The starting design was a minibinder of 63 residues, modelled with three strands and the end of a helix set against a YwqK family antitoxin from a Bacillaceae toxin-antitoxin system. All the complexes described here were computed models, and the binding outcomes were predicted from them rather than measured.

Target sequence: MEKNIFDKDYVVSKGTDFVEELWFSTHGDIVLDKPEEEGGKPFTGLVYELYNNGNLNYYANYVNGFIEGELIEFYKSGKLKAIKTLIHGQSNGQERRWHENGKKVLREIINLV

Starting binder sequence: DLEDYKFQHNILQLPDGEISVMVLAIDKNGKRGSFQETILEKDLTPKKMNELKSKAVEEISLR

Modelled complex:
């Protein structure tokens, strides 16, 4: 079976809203619990953002300022858009995408050039 | 226009030469907006970055 995908109520109750509470480091590669110049520390926890209509935009777990595990993305309608796997903030090539109508996007062959 | 805001961004490397670019805009009162787009890495030009910054600024008023 597919991994459980959290709903908005769970994510909001357990997570941290990036736009309201979190920052990028100066180089943009690490997520911090406050501005770097104010002594911000790498953040660990569930992170999310909402679209302006209140629907869940995405969520992911961060460990020491990097995404570790699955980044779950949604369309503004609330339909699942993508599941991407990241290790230390880097894609490992595993991802699945859906069209907004729910049909799975067929994976294209990766170009090696 | 964009001079009145502070910006931060993050870039995630994705398969097939794509990147996810997220831009955070902060106004002088501390209000924040963000915008994200997935594009080909080769398409991240200064013009494109300014478009993303402008969209992040627009999100401030929508929040």
């Amino acid at each position: 079976m597919e991994k459980n995908i959290f709903d908005k109520d769970y994510v909001v109750s357990k997570g941290t809203d990036f736009v309201e509470e979190l920052w990028f480091s100066t180089h943009g590669d690490i997520v911090l619990d406050k501005p770097e110049e104010e002594g911000g520390k790498p953040f660990t926890g569930l992170v999310y953002e909402l679209y302006n209509n209140g629907n869940l935009n995405y969520y992911a777990n961060y460990v020491n300022g990097f995404i570790e595990g699955e980044l779950i993305e949604f369309y503004k309608s609330g339909k699942l858009k993508a599941i991407k796997t990241l290790i230390h903030g880097q894609s490992n090539g595993q991802e699945r995408r859906w069209h907004e109508n729910g049909k799975k996007v067929l994976r294209e062959i990766i170009n090696l050039v | 226009d964009l001079e009145d805001y502070k910006f931060q961004h993050n870039i995630l490397q994705l398969p097939d030469g794509e990147i996810s670019v997220m831009v955070l805009a902060i106004d002088k009162n501390g209000k924040r907006g963000s915008f994200q787009e997935t594009i080909l890495e080769k398409d991240l030009t200064p013009k494109k970055m300014n478009e993303l910054k402008s969209k992040a600024v627009e999100e401030i008023s929508l929040r």

The binder's second strand laid Met22, Leu24 and Ile26 over an aromatic patch formed by target Phe18, Trp23 and Phe24. Around this patch, binder Gln8 and Asn10 on the first strand and Arg32 on the third made hydrogen bonds to the target's backbone. Salt bridges joined binder Glu18 to target Arg97, and binder Arg63 to target Glu20. Each round made one or more replacements in the running best, which at first was this design.

Owing to p.Ser34Leu, the replacement in the first round, the complex was predicted to weaken greatly. Ser34, on the binder's third strand, had formed a hydrogen bond with target Glu49, and the leucine variant could not be placed reliably on the target. Leucine has no hydroxyl to offer a carboxylate, and its bulk probably suited this polar spot poorly.

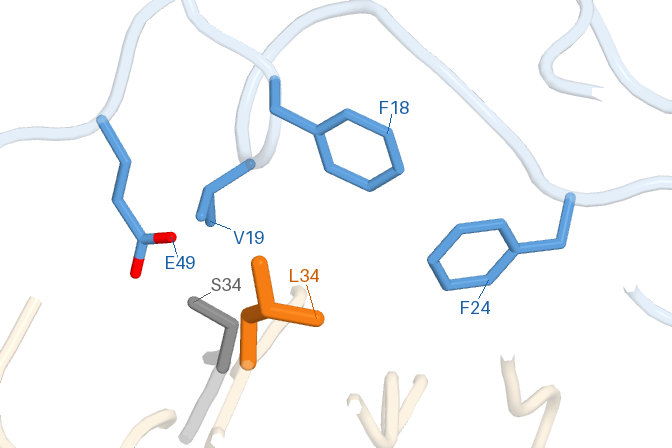
Binder p.Ser34Leu is shown with the old side chain in gray, the new one in orange, and target Phe18, Val19, Phe24 and Glu49 in blue. The close-ups each come from a single predicted structure, whose polar contacts are dashed; only those that persist from model to model count as bonds in the text.

Should p.Arg63Lys be made, the second round predicted, recognition of the target would deteriorate sharply. The binder's terminal arginine had rested on target Val19 and paired with target Glu20, whereas lysine gave no dependable binding arrangement. Since lysine keeps the positive charge, these contacts did not explain so large a loss.

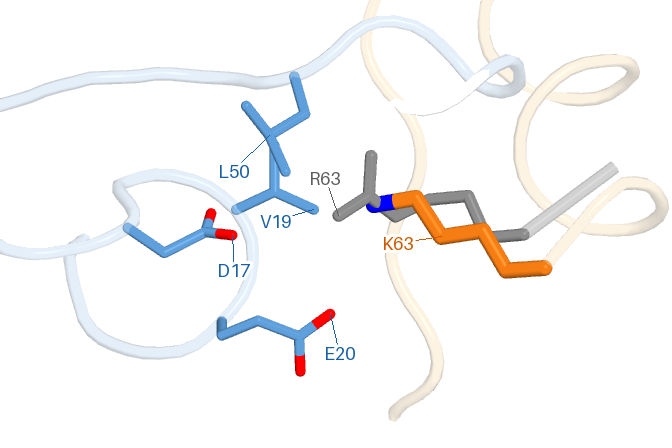
Binder p.Arg63Lys is shown with target Asp17, Val19, Glu20 and Leu50.

In the third round, computed binding strength for the p.Asn10Leu variant seemed far lower than for the running best. Binder Asn10 had lain against target Phe24 while bonding to the backbone of target Gly28. With leucine, the model found no convincing fit. A compact polar amide may have suited this target loop better than a branched hydrocarbon.

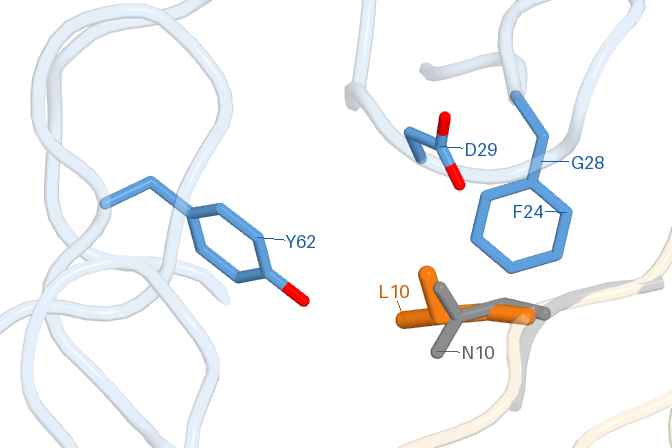
Binder p.Asn10Leu appears beside target Phe24, Gly28, Asp29 and Tyr62.

Owing to p.Pro15Glu + p.Glu59Lys + p.Leu62Tyr, the modelled complex weakened in the fourth round. Binder Pro15 had sat on target Gly93, while in the binder's helix Leu62 had leaned on target Asn52 and Glu59 had only grazed it. The variant's position was uncertain. A new glutamate near target Glu95 might have been repelled, but the effects of the three replacements could not be separated.

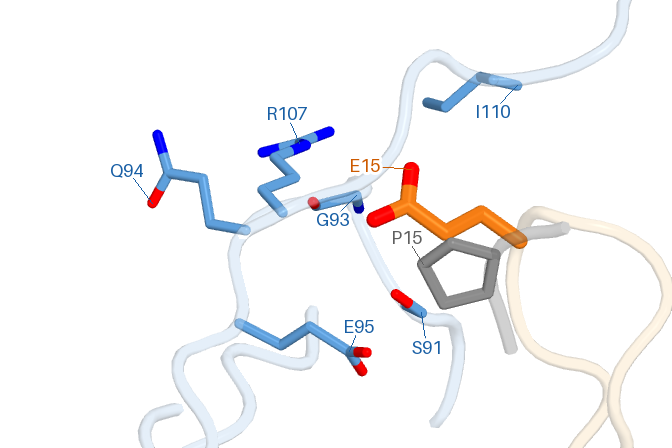
Binder p.Pro15Glu, with the variant laid onto the earlier design's pose, is shown near target Ser91, Gly93, Glu95 and Arg107.

Were p.Asp16Ser + p.Glu18Lys + p.Arg32Gln made, the fifth round indicated, predicted recognition would deteriorate severely. Binder Asp16 had lacked a steady partner, and binder Glu18 had bridged to target Arg97 despite the like charge of target Glu95 nearby. Binder Arg32 had bonded to the backbone of target Val19, Glu20 and Leu22 while lying along Val19 and Trp23. No trustworthy arrangement emerged for the variant. Either the charge reversal at position 18 or the shorter, neutral side chain at 32 could have contributed.

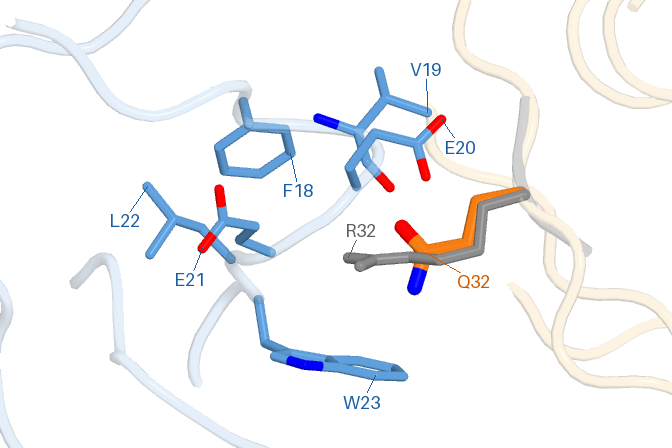
Binder p.Arg32Gln, with the variant superposed on the earlier design's pose, appears with target Val19, Glu20, Leu22 and Trp23.

Predicted binding strength for the sixth round's p.Gln13His + p.Arg32Gly + p.Leu62Phe variant seemed much lower than for the running best. Binder Gln13 had merely brushed target Ser91, and binder Leu62 had touched target Asn52. The variant could not be seated with confidence. Removing the side chain of binder Arg32, with its bonds to the target's backbone, was a plausible cause, though it was not tested alone. The starting design remained the running best.

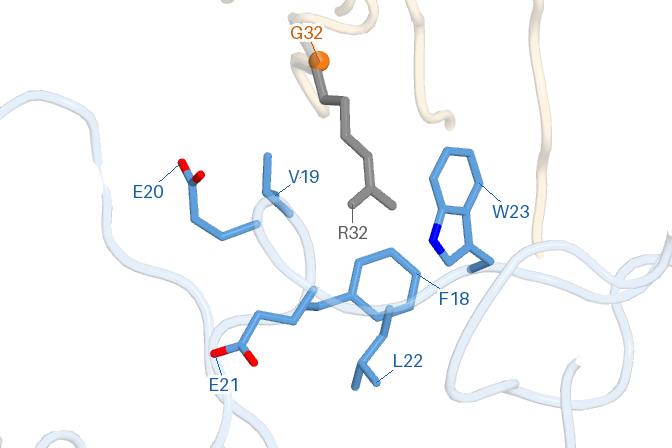
Binder p.Arg32Gly, with the variant laid onto the earlier design's pose, is shown with target Val19, Glu20, Leu22 and Trp23.

Owing to p.Pro15Ile in the seventh round, the complex was predicted to strengthen. Isoleucine kept the contact with target Gly93 and also reached target Glu95, while binder Gln13 gained a backbone-to-backbone hydrogen bond with target Ser91. Proline restricts the main chain, so replacing it with a residue that favors strands probably let the binder's first strand align better with the target. Ile15 was carried forward.

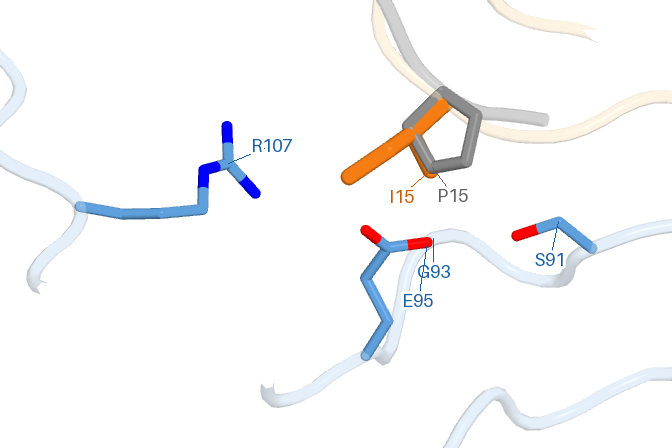
Binder p.Pro15Ile is shown with target Ser91, Gly93, Glu95 and Arg107.

Should p.Leu14Val + p.Asp16Tyr + p.Leu62Glu be added, the eighth round predicted, recognition would deteriorate greatly. In the running best, binder Leu14 lay against target Lys84, binder Asp16 now formed a salt bridge with target Arg107, and binder Leu62 met target Asn52. The variant had no well-defined placement. Tyrosine could not supply the charge for that bridge, but the shorter valine or the new glutamate might also have mattered.

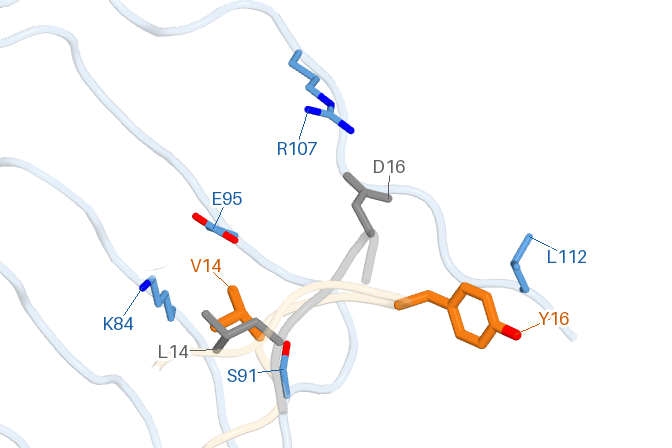
Binder p.Leu14Val + p.Asp16Tyr appears with target Lys84, Ser91, Glu95 and Arg107.

In the ninth round, modelled binding strength for p.Gln13Lys + p.Met22Leu + p.Arg32Lys seemed lower than for the running best. Binder Lys13 preserved the backbone bond to target Ser91, and binder Leu12 gained a contact with target Gly89. Binder Lys32 kept arginine's contacts except the bond to target Glu20. Binder Met22 had by then spanned target Phe18, Phe24 and Tyr58, but leucine reached only Phe24. Thinner coverage of these rings was one possible reason for the loss.

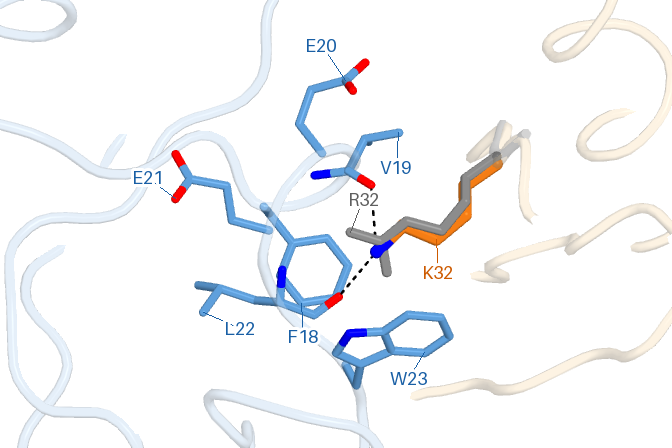
Binder p.Arg32Lys is shown with target Val19, Glu20, Leu22 and Trp23.

Owing to p.Arg32Lys alone, the computed complex strengthened in the tenth round. Lysine donated hydrogen bonds to the backbone of target Val19 and Leu22, near the end of a short helix where a positive charge is generally welcome, and its stem lay on target Val19 and Trp23. It gave up the bond to target Glu20, so the contacts did not account for the gain. The result did suggest that the previous round's loss came from position 13, position 22 or both. Lys32 was kept.

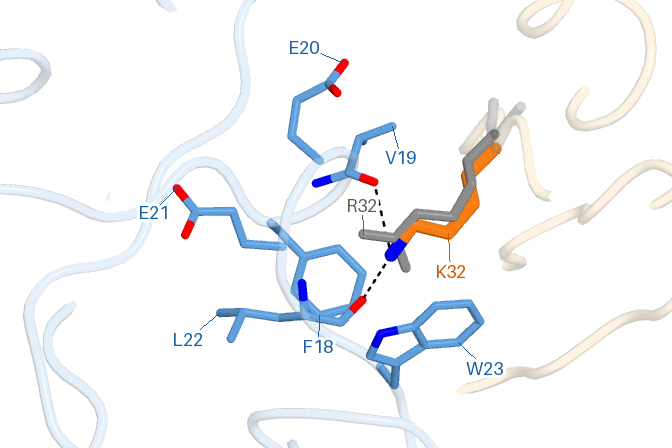
Binder p.Arg32Lys appears against the target stretch from Phe18 to Trp23.

Were p.Gln13Asn + p.Ser20Gln + p.Met22Phe made, the eleventh round predicted, recognition would improve. Binder Asn13 retained the backbone bond to target Ser91 and added a hydrogen bond to target Gln90. Binder Ser20 had had no consistent partner, whereas the longer glutamine, whose amide can both donate and accept, bonded to target Glu73 and Lys84. Binder Phe22 gave up target Phe18 but set its ring against target Phe24 and Tyr58.

Elsewhere, binder Leu24 reached target Trp23 and binder Gln36 bonded to target Asn57, while binder Asn10 lost its bond to target Gly28. No single replacement could be credited, and all three joined Ile15 and Lys32 in the running best.

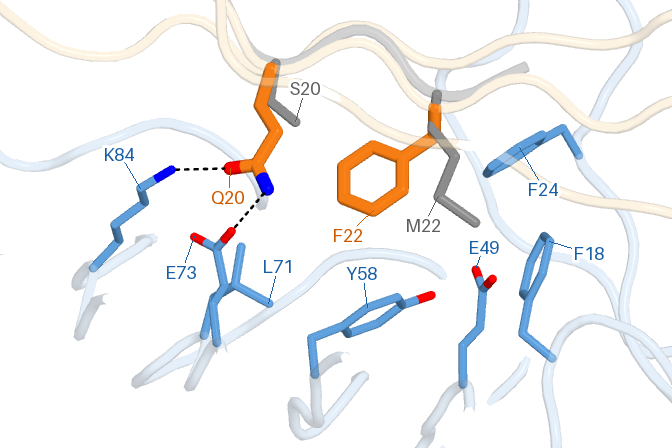
Binder p.Ser20Gln + p.Met22Phe is shown with target Phe18, Phe24, Tyr58, Glu73 and Lys84.

Expected binding strength for the twelfth round's p.His9Phe variant seemed about level with the running best. Binder His9 had only skimmed target Phe24 and Gly28, and phenylalanine likewise hardly met Phe24. The position apparently lay too far to the margin for a more hydrophobic ring to help, and histidine stayed.

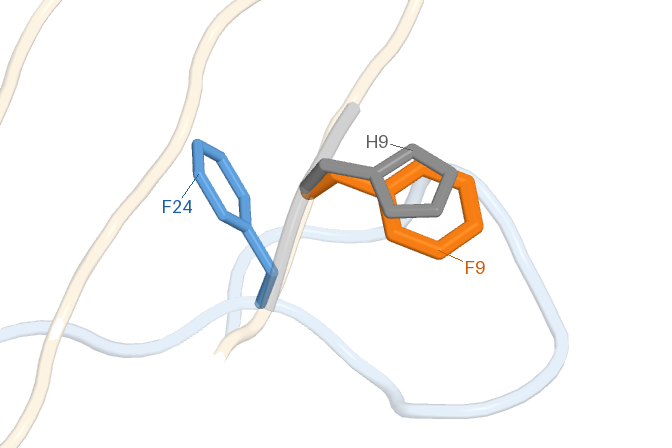
Binder p.His9Phe appears beside target Phe24.

Owing to p.Gly33Gln, the complex was predicted to weaken in the thirteenth round. Glutamine made fuller contact with target Val19 than glycine had, but binder Arg63 lost its own contact with that valine. Binder Leu24 also parted from target Trp23, and binder Gln36 from target Asn57. The added side chain may have nudged the sheet out of its close fit.

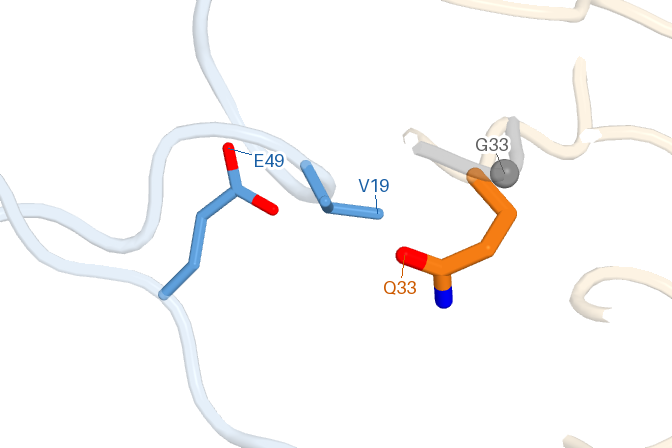
Binder p.Gly33Gln is shown with target Val19 and Glu49.

Should p.Gln8Lys be made, the fourteenth round predicted, recognition would deteriorate sharply. Lysine still lay against target Phe24 but lacked glutamine's hydrogen bond to that residue's backbone, and binder Leu24 lost touch with target Trp23. The amide had probably helped hold this aromatic loop against the binder.

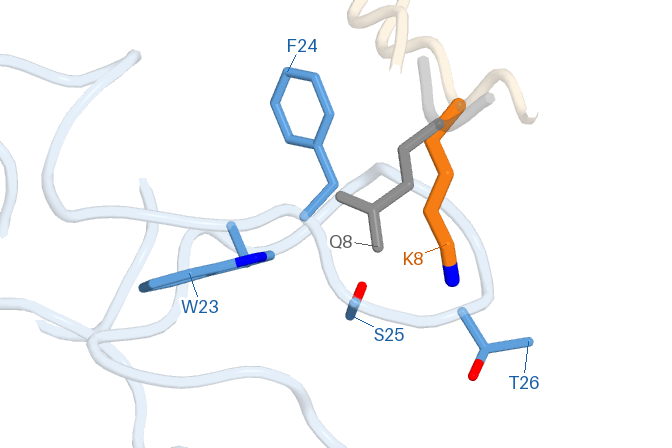
Binder p.Gln8Lys appears with target Trp23, Phe24, Ser25 and Thr26.

In the fifteenth round, computed binding strength for p.Arg63Asn seemed roughly level with the running best. Asparagine made no salt bridge to target Glu20 and scarcely reached target Val19. The bridge therefore appeared dispensable, at least in this design, which left the earlier result with lysine unexplained. Binder Arg63 was retained.

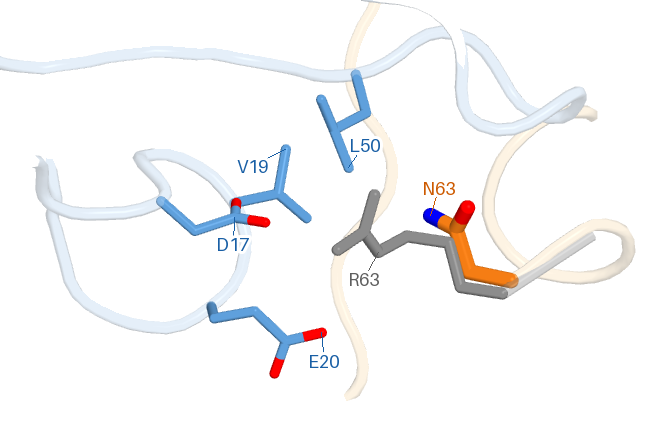
Binder p.Arg63Asn is shown with target Asp17, Val19, Glu20 and Leu50.

Owing to p.Gln20Met + p.Lys32Arg + p.Ser34Ala, the modelled complex weakened in the sixteenth round. Binder Met20 rested on target Leu71 and Glu73 without glutamine's hydrogen bonds, and binder Ala34 could not bond to target Glu49. Binder Arg32 regained the backbone bond to target Glu20 and binder Gln36 touched target Tyr58, but binder Leu24 left target Trp23. The missing polar bonds and the reversal of a favorable replacement could each have played a part.

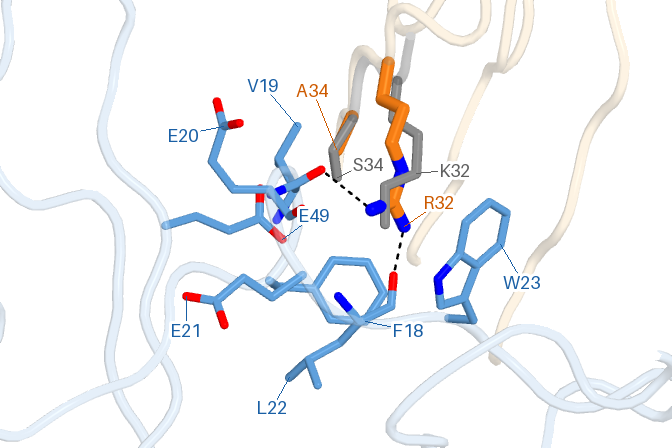
Binder p.Lys32Arg + p.Ser34Ala appears with target Val19, Glu20, Leu22, Trp23 and Glu49.

Were p.Ile26Tyr made, the seventeenth round predicted, recognition would deteriorate greatly. Tyrosine lay on target Trp23 as isoleucine had, and binder Lys32 gained a contact with target Glu20, but binder Leu24 no longer reached the tryptophan. The larger ring may have disturbed the packing there, although these modest changes did not fully explain the size of the loss.

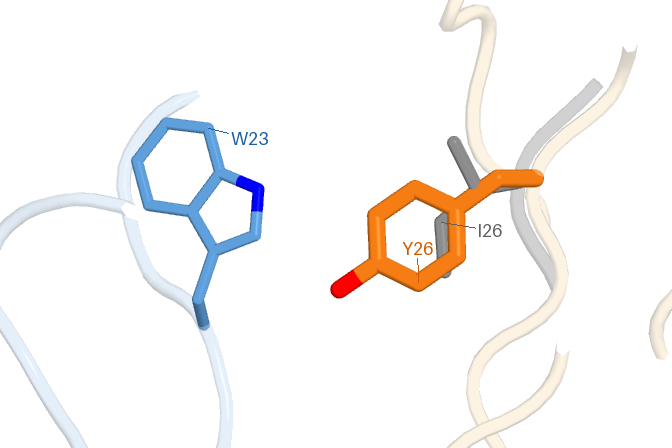
Binder p.Ile26Tyr is shown against target Trp23.

The best design overall was the one from the eleventh round, carrying p.Gln13Asn + p.Pro15Ile + p.Ser20Gln + p.Met22Phe + p.Arg32Lys. It was predicted to bind far better than the starting design, and its interface was modelled with confidence.

Final binder sequence: DLEDYKFQHNILNLIDGEIQVFVLAIDKNGKKGSFQETILEKDLTPKKMNELKSKAVEEISLR

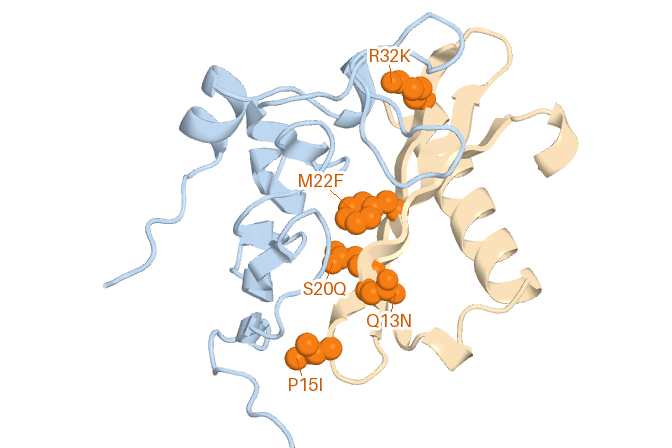
The whole final complex is shown with the target in pale blue, the binder in pale orange, and the side chains that differ from the start as orange spheres.

The predictions favored a binder that covered the target's aromatic patch with closely fitting hydrophobic side chains: Phe22 on target Phe24 and Tyr58, Leu24 on target Phe18, Trp23 and Phe24, and Ile26 on target Trp23. Around these they favored polar residues, namely binder Gln8 and Asn10 at the target's Phe24 loop, binder Lys32 at the backbone of target Val19 and Leu22, and the small hydroxyl of binder Ser34 at target Glu49. Along the first strand, isoleucine was preferred to proline at position 15. The amides of binder Asn13 and Gln20 extended the hydrogen bonding, though their benefit was seen only together with Phe22, and the acidic binder residues Asp16 and Glu18 matched target Arg107 and Arg97.

On the binder, the predictions disfavored leucine at positions 10 and 34, lysine at 8 and 63, tyrosine at 26 and glutamine in place of Gly33, along with combinations that removed the positive charge at 32. Phenylalanine at 9 and asparagine at 63 were tolerated without gain. Above all, the models favored snug packing on the target's aromatic rings, bordered by polar side chains of the right length to reach its backbone and charged groups.